# Fitting a nanobody to a cyclic diguanosine monophosphate-binding protein

The surface this nanobody covers runs from a strand through a short loop into a helix, and takes in a second helical stretch near the end of the chain. It belongs to a cyclic diguanosine monophosphate-binding protein from Gammaproteobacteria.

Target sequence: MSEHRHFTRIEFDADTRISQGEDVWSVELIDISLNGVLFKQPENWLINPGKALFVNIHLSDQNIIKMECQLVHTTEEEVGCQCKHIDLDSITLLKRLVELNVGSEEMLERELSALIQ

Starting nanobody: EVQLVESGGGLVQPGGSLTLSCAASGSTFGIGDMAWYRQAPGKKRELVAGIGSNGRAIYMDSVKGRFTISRDNAKNSVYLQMNSLRAEDTAVYYCAAVKGPLRLPNFEWDYWGQGTLVTVSS

This is the structural model for those sequences.
Amino acid sequence: MSEHRHFTRIEFDADTRISQGEDVWSVELIDISLNGVLFKQPENWLINPGKALFVNIHLSDQNIIKMECQLVHTTEEEVGCQCKHIDLDSITLLKRLVELNVGSEEMLERELSALIQ
Amino acid sequence: EVQLVESGGGLVQPGGSLTLSCAASGSTFGIGDMAWYRQAPGKKRELVAGIGSNGRAIYMDSVKGRFTISRDNAKNSVYLQMNSLRAEDTAVYYCAAVKGPLRLPNFEWDYWGQGTLVTVSS
Repeated sequence: MSEHRHFTRIEFDADTRISQGEDVWSVELIDISLNGVLFKQPENWLINPGKALFVNIHLSDQNIIKMECQLVHTTEEEVGCQCKHIDLDSITLLKRLVELNVGSEEMLERELSALIQ
Repeated sequence: EVQLVESGGGLVQPGGSLTLSCAASGSTFGIGDMAWYRQAPGKKRELVAGIGSNGRAIYMDSVKGRFTISRDNAKNSVYLQMNSLRAEDTAVYYCAAVKGPLRLPNFEWDYWGQGTLVTVSS
């Protein structure tokens, strides 16, 4: 039985760096979910929209959420990315982060199961 | 080429315990995430537990508190300690591994073992 296809989003502020090739931007996160991120478009934002964006969210020196993302929309103010590749260390950190902000472990278990399946 | 070989399956009574082991051999450099899946008769294969290179683990709800996944990176091995076994845990258990990060929305694993049968019956 499929529960749903949407993912809980939380507002979250952390040291977030986006890279593509040799270019790196520090960005202001707007929100995050198990499936992707939304951030404010940084200055000097010049990217190849067909290539992956690497998102590193630094929770601490030892706890970094690493996502390989694809651009899915952009406006003058916002960039939305969908996560395409993530390792288990990162998605475990991300799930814990969202759980602490939402307070509903059961919904996030269903969201994670949808990603795994 | 990577080969995954599971062991430790068998017949156990309800409430019993088993430890499954999976050893990776061959060109194991770059193996990151590893996992246990299971497939019961007539059902699709499902994730039981997964573990990252840094030891962070995820579990499906039905096994939380009863199963523990662990790994030994020096031996390229992953383990599943199964306690308080129930009839619904009866399945073939498969080890899986990937080089690099998992592809979403469906986690795609590069390597699978042949499976080990666990039967929980009174």

All structures and changes in binding here come from computation, not from measurement. Each step makes one or two swaps in the working design, the best variant so far. Numbering is sequential along each chain and follows no antibody scheme. Residues belong to the nanobody unless marked as the target's.

## The binding loops around the target's Leu88

Problem 1. Is N54S with F107E predicted to be favourable for binding?

Solution. It is predicted to be neutral, so the start remains the working design. In CDR2, Ser54 keeps the hydrogen bonds Asn54 makes to the target's Asp89 but loses the packing, and Arg56 loses its backbone bond to that aspartate. In CDR3, Phe107 rests against the target's Leu88 and Ile116, whereas Glu107 only grazes the end of the target chain. These lost contacts appear dispensable in this design.

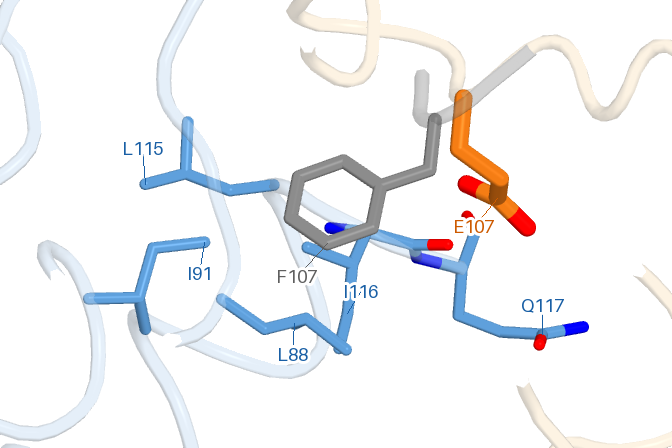
F107E, with the old side chain gray, the new one orange, and the target's residues, including Leu88 and Ile116, blue. Dashes in these pictures mark polar contacts in a single prediction; the text goes by what most predictions agree on, which may be fewer bonds.

Problem 2. Is predicted binding enhanced by I51L with L102M?

Solution. No, it is greatly diminished. Ile51 in CDR2 only brushes the target's Leu88, while Leu102 in CDR3 packs against it and shares a backbone hydrogen bond with the target's Ile86. The variant has no reliable placement on the target. Flexible methionine may fit less snugly, but either swap could be responsible.

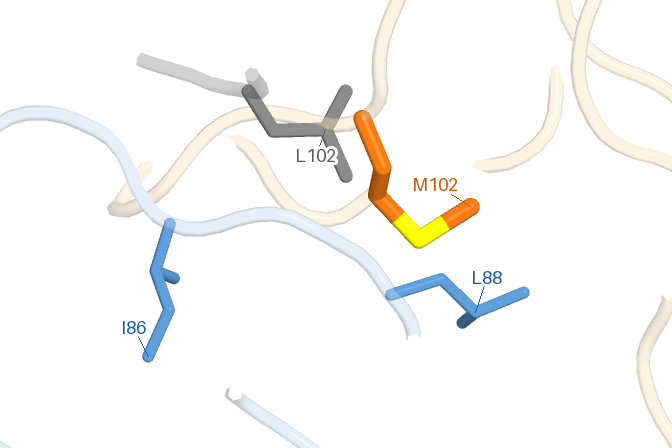
L102M beside the target's Ile86 and Leu88.

Problem 3. Is the variant with L102V and N106S predicted to be the better binder?

Solution. No, it is predicted to be far worse, with an uncertain binding position. Valine is shorter than leucine and may not reach the target's Leu88. Asn106 in CDR3 bonds backbone to backbone with the target's Leu115 and lies against the target's Gln117, packing that serine might lose.

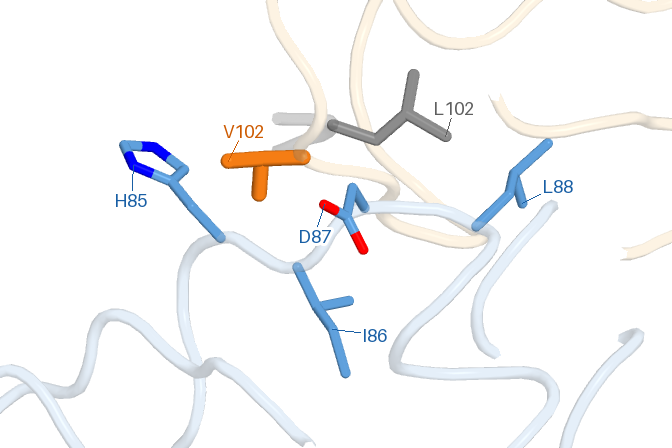
L102V laid onto the working design's pose, near the target's Ile86 and Leu88.

Problem 4. Does P101T with P105F weaken or strengthen modelled binding?

Solution. It weakens it sharply, and no dependable complex emerges. Pro101 sits against the target's His85 and Ile86, while Pro105 skims the target's Ala114 through Ile116. Proline restricts the backbone, so replacing both may change the shape of CDR3.

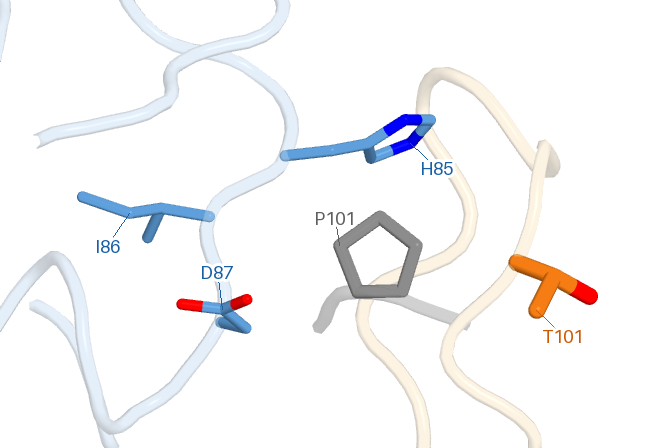
P101T laid onto the working design's pose, near the target's His85, Ile86 and Asp87.

Problem 5. For predicted binding, is D33Y with N106Q a gain, a loss or neutral?

Solution. A large loss, with the placement unresolved. Asp33 in CDR1 nestles against the target's Asp87 and Leu88 and hydrogen bonds to the latter's backbone. Tyrosine may be too bulky for that role, although the longer Gln106 could also disturb the contact with the target's Gln117.

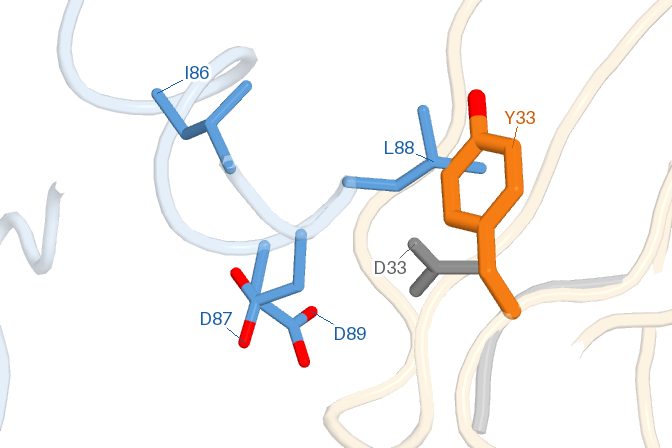
D33Y laid onto the working design's pose, near the target's Asp87 and Leu88.

Problem 6. Would you expect R103A with P105V to be favourable for binding?

Solution. No, the prediction is strongly unfavourable and offers no trustworthy arrangement. In CDR3, alanine removes most of the side chain that Arg103 lays against the target's His85, and valine relaxes the backbone restraint at 105. Either could matter. The start is still the working design.

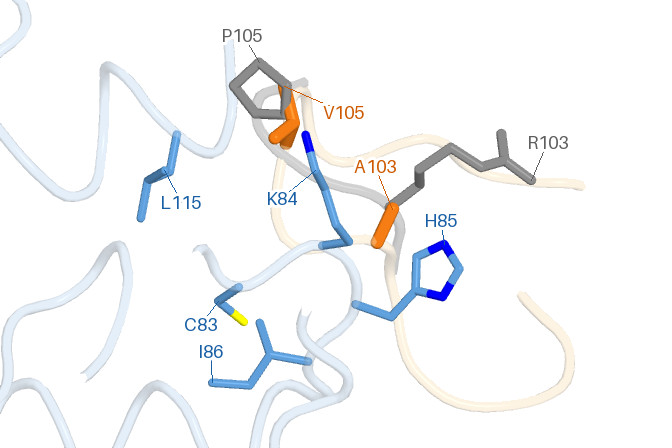
R103A and P105V laid onto the working design's pose, near the target's His85 and Leu115.

## The target's strand and adjoining loop

Problem 7. Does P101M enhance computed binding?

Solution. Yes, it is enhanced, and this becomes the working design. Met101 keeps proline's contacts with the target's His85 and Ile86 and also reaches the target's Asp87. A long, nonpolar side chain plausibly covers more of this surface. Elsewhere, Phe107 shifts from the target's Leu88 to its Ile91, and Ile58 loses its packing against the target's Leu112.

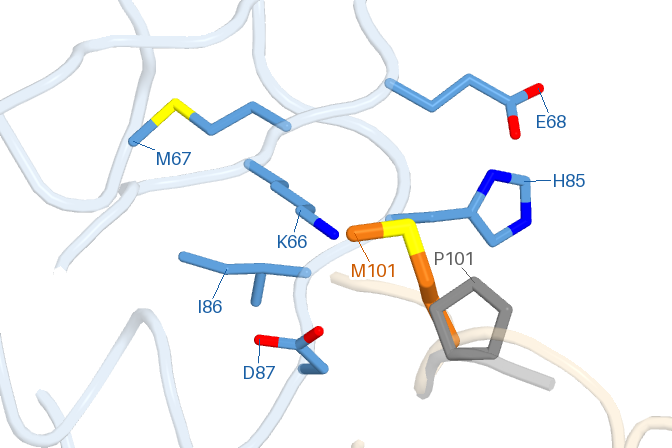
P101M beside the target's Lys66, Met67, His85, Ile86 and Asp87.

Problem 8. Is the variant with D33Y alone predicted to be the better binder?

Solution. No, it is predicted to be far worse and cannot be placed reliably. Tyrosine is therefore damaging without any swap at 106. A short carboxylate is well suited to accepting a hydrogen bond from the backbone of the target's Leu88, and a large ring probably cannot match that geometry.

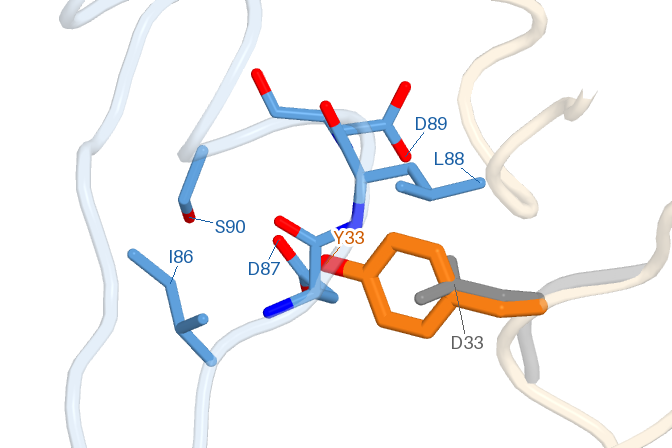
D33Y laid onto the working design's pose, near the target's Ile86 through Ser90.

Problem 9. Does M101R with F107E weaken or strengthen predicted binding?

Solution. It weakens it greatly, leaving the complex uncertain. Charges replace Met101, along the target's His85 through Asp87, and Phe107, against the target's Ile91 and Ile116. The neutral pair in step 1 includes F107E, which casts suspicion on arginine, but the surrounding design has since changed.

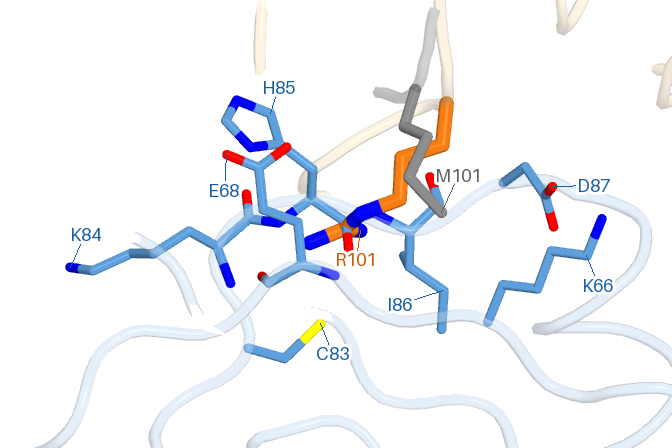
M101R laid onto the working design's pose, near the target's Lys66, Glu68 and His85.

Problem 10. How would you label M101N for modelled binding: gain, loss or neutral?

Solution. A large loss, without a convincing bound structure. Asparagine is shorter and more polar than methionine and probably cannot replace its packing along the target's His85 through Asp87. Since proline also supports a complex, nonpolar character seems important here.

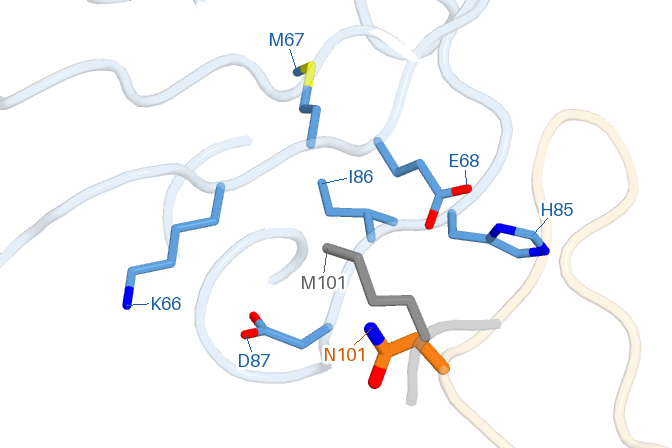
M101N beside the target's His85, Ile86 and Asp87.

Problem 11. Is L104N predicted to be a favourable swap?

Solution. No, it is highly unfavourable, and the nanobody's position is left in doubt. Leu104 in CDR3 presses against the target's Cys83 and Ile86 while its backbone bonds to that of the target's Lys84. Asparagine is similar in size, so the likely cost is burying a polar amide in a hydrophobic patch.

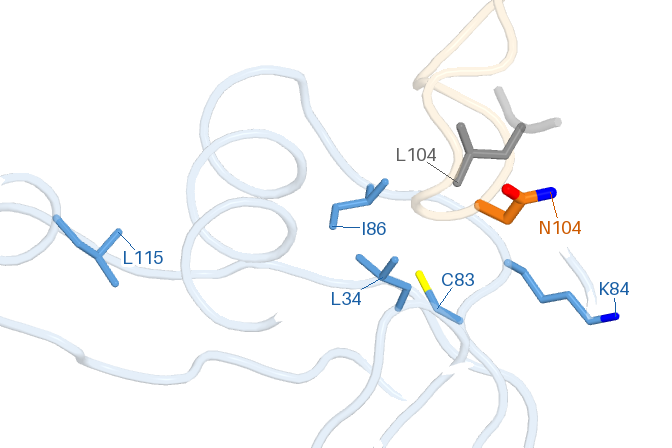
L104N beside the target's Cys83, Lys84, Ile86 and Leu115.

## CDR2 and the helix bearing the target's Asp89

Problem 12. Is predicted binding enhanced by G50F?

Solution. No, it is much diminished, with no credible fit. Gly50 in CDR2 makes only glancing contact with the target's Leu88. Sparse contact need not mean spare room: a phenyl ring may collide with the target or with the nanobody's own loops.

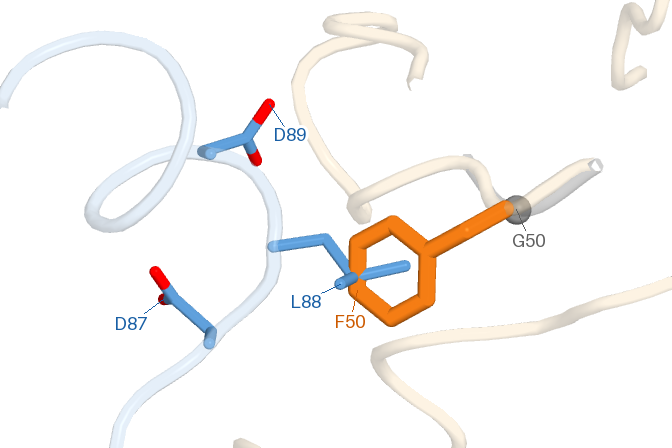
G50F laid onto the working design's pose, near the target's Asp87, Leu88 and Asp89.

Problem 13. Is the variant with G52L and N54F predicted to bind better?

Solution. No, it is predicted to be far worse, and its orientation is unclear. Gly52 lies lightly against the target's Leu88 and Asp89, and Asn54 touches that aspartate and bonds to it through the backbone. Two bulky replacements may crowd it out of the CDR2 turn, though their effects cannot be separated.

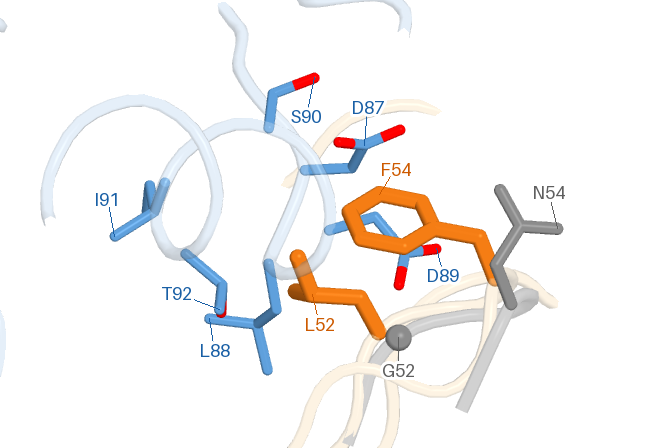
G52L and N54F laid onto the working design's pose, near the target's Leu88 and Asp89.

Problem 14. Does R56Y with L102F weaken or strengthen computed binding?

Solution. It weakens it severely, and no reliable complex forms. Arg56 makes a salt bridge with the target's Asp89, hydrogen bonds to its Asn63 and leans on its Thr92 and Leu93. Tyrosine cannot keep the salt bridge, and Phe102 may crowd the target's Leu88. Neither swap is isolated.

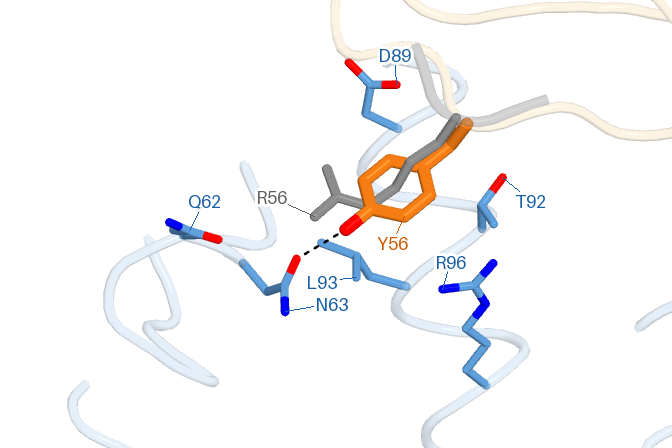
R56Y beside the target's Asn63, Asp89, Thr92 and Leu93.

Problem 15. For predicted binding, is R56N with I58L a gain, a loss or neutral?

Solution. A gain, and both CDR2 swaps join the working design. Asn56 gives up the salt bridge and the contacts with the target's Asn63 and Leu93. It keeps the backbone bond to the target's Asp89, adds a side-chain hydrogen bond to it and still touches the target's Thr92. Leu58 settles against the target's Lys95, which Ile58 only grazes. Either swap may supply the benefit, but the salt bridge is evidently not essential.

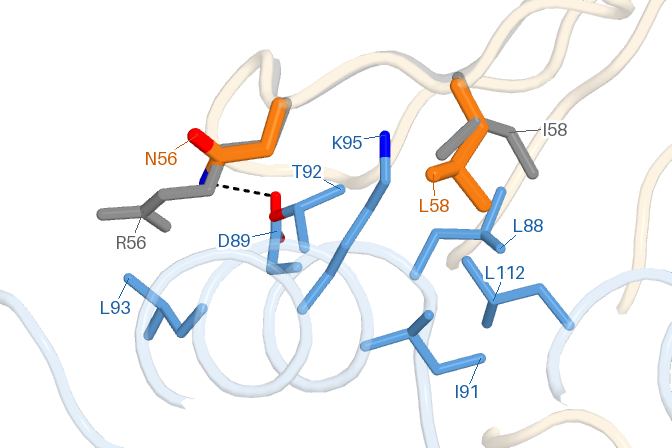
R56N and I58L beside the target's Asp89, Thr92 and Lys95.

## CDR1 and the middle of CDR3

Problem 16. Would you expect G32N with L104I to be favourable for binding?

Solution. Yes, the prediction is strongly favourable, and both swaps are carried forward. Gly32 in CDR1 has no steady contact, while Asn32 just brushes the target's Asp87. Like leucine, Ile104 packs against the target's Cys83, Lys84, Ile86 and Leu115 and keeps its backbone bond.

Elsewhere, framework Met60 now meets the target's Ile116, Pro105 rests on the target's Leu115, and Asn106 regains its backbone bond to that leucine. Met101 loses its packing against the target's Asp87. The swapped residues' own contacts do not explain so large a gain; a subtle reseating of the loops might.

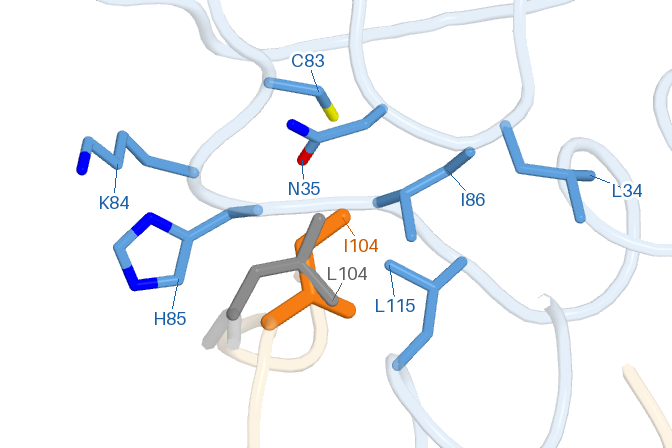
L104I beside the target's Cys83, Lys84, Ile86 and Leu115.

Problem 17. Does D33L enhance modelled binding?

Solution. No, it is greatly diminished, with no dependable placement, and the working design stands. Leucine is close to aspartate in size, but its side chain cannot hydrogen bond to the backbone of the target's Leu88. Together with D33Y, this suggests that the polar contact matters beyond simple fit.

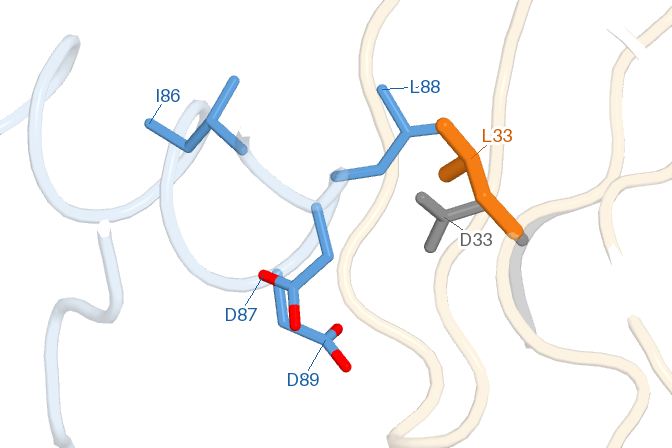
D33L laid onto the working design's pose, near the target's Asp87 and Leu88.

## The interface as a whole

The best design comes from step 16. It carries G32N, R56N, I58L, P101M and L104I, has a confidently modelled interface, and is predicted to bind far better than the start.

Final nanobody: EVQLVESGGGLVQPGGSLTLSCAASGSTFGINDMAWYRQAPGKKRELVAGIGSNGNALYMDSVKGRFTISRDNAKNSVYLQMNSLRAEDTAVYYCAAVKGMLRIPNFEWDYWGQGTLVTVSS

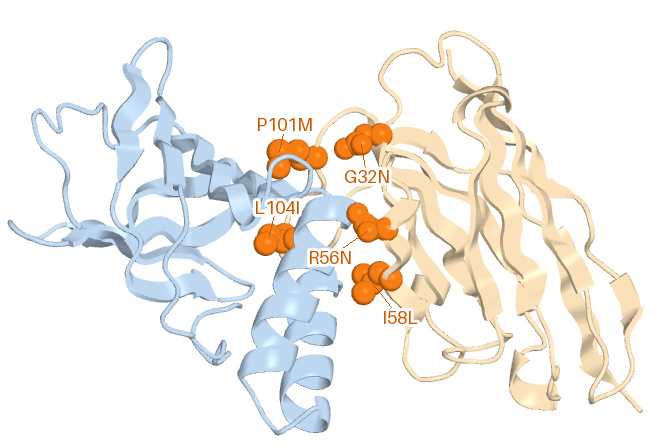
The final complex, with the target pale blue, the binder pale orange and the side chains that differ from the start as orange spheres.

The predictions favour a CDR3 that bonds backbone to backbone with the target's Lys84, Ile86 and Leu115 and covers the nearby surface with nonpolar side chains. That means methionine at 101 and isoleucine or leucine at 104. Leu102 and Pro105 seem worth keeping, though they are only changed in pairs. Phe107 adds hydrophobic contact but appears replaceable in the starting design.

Where the target's helix begins, they favour compact polar residues: Asp33 for the backbone of the target's Leu88, and Ser53, Asn54 and Asn56 around the target's Asp89. Leu58 covers the target's Lys95 and Leu112 farther along. The support for Asn56 with Leu58, and for Asn32 with Ile104, applies to each pair together.

The predictions argue against tyrosine or leucine at 33, asparagine at 101 or 104, and bulk at Gly50, and probably also against charge at 101 and bulk in the turn from 52 to 54.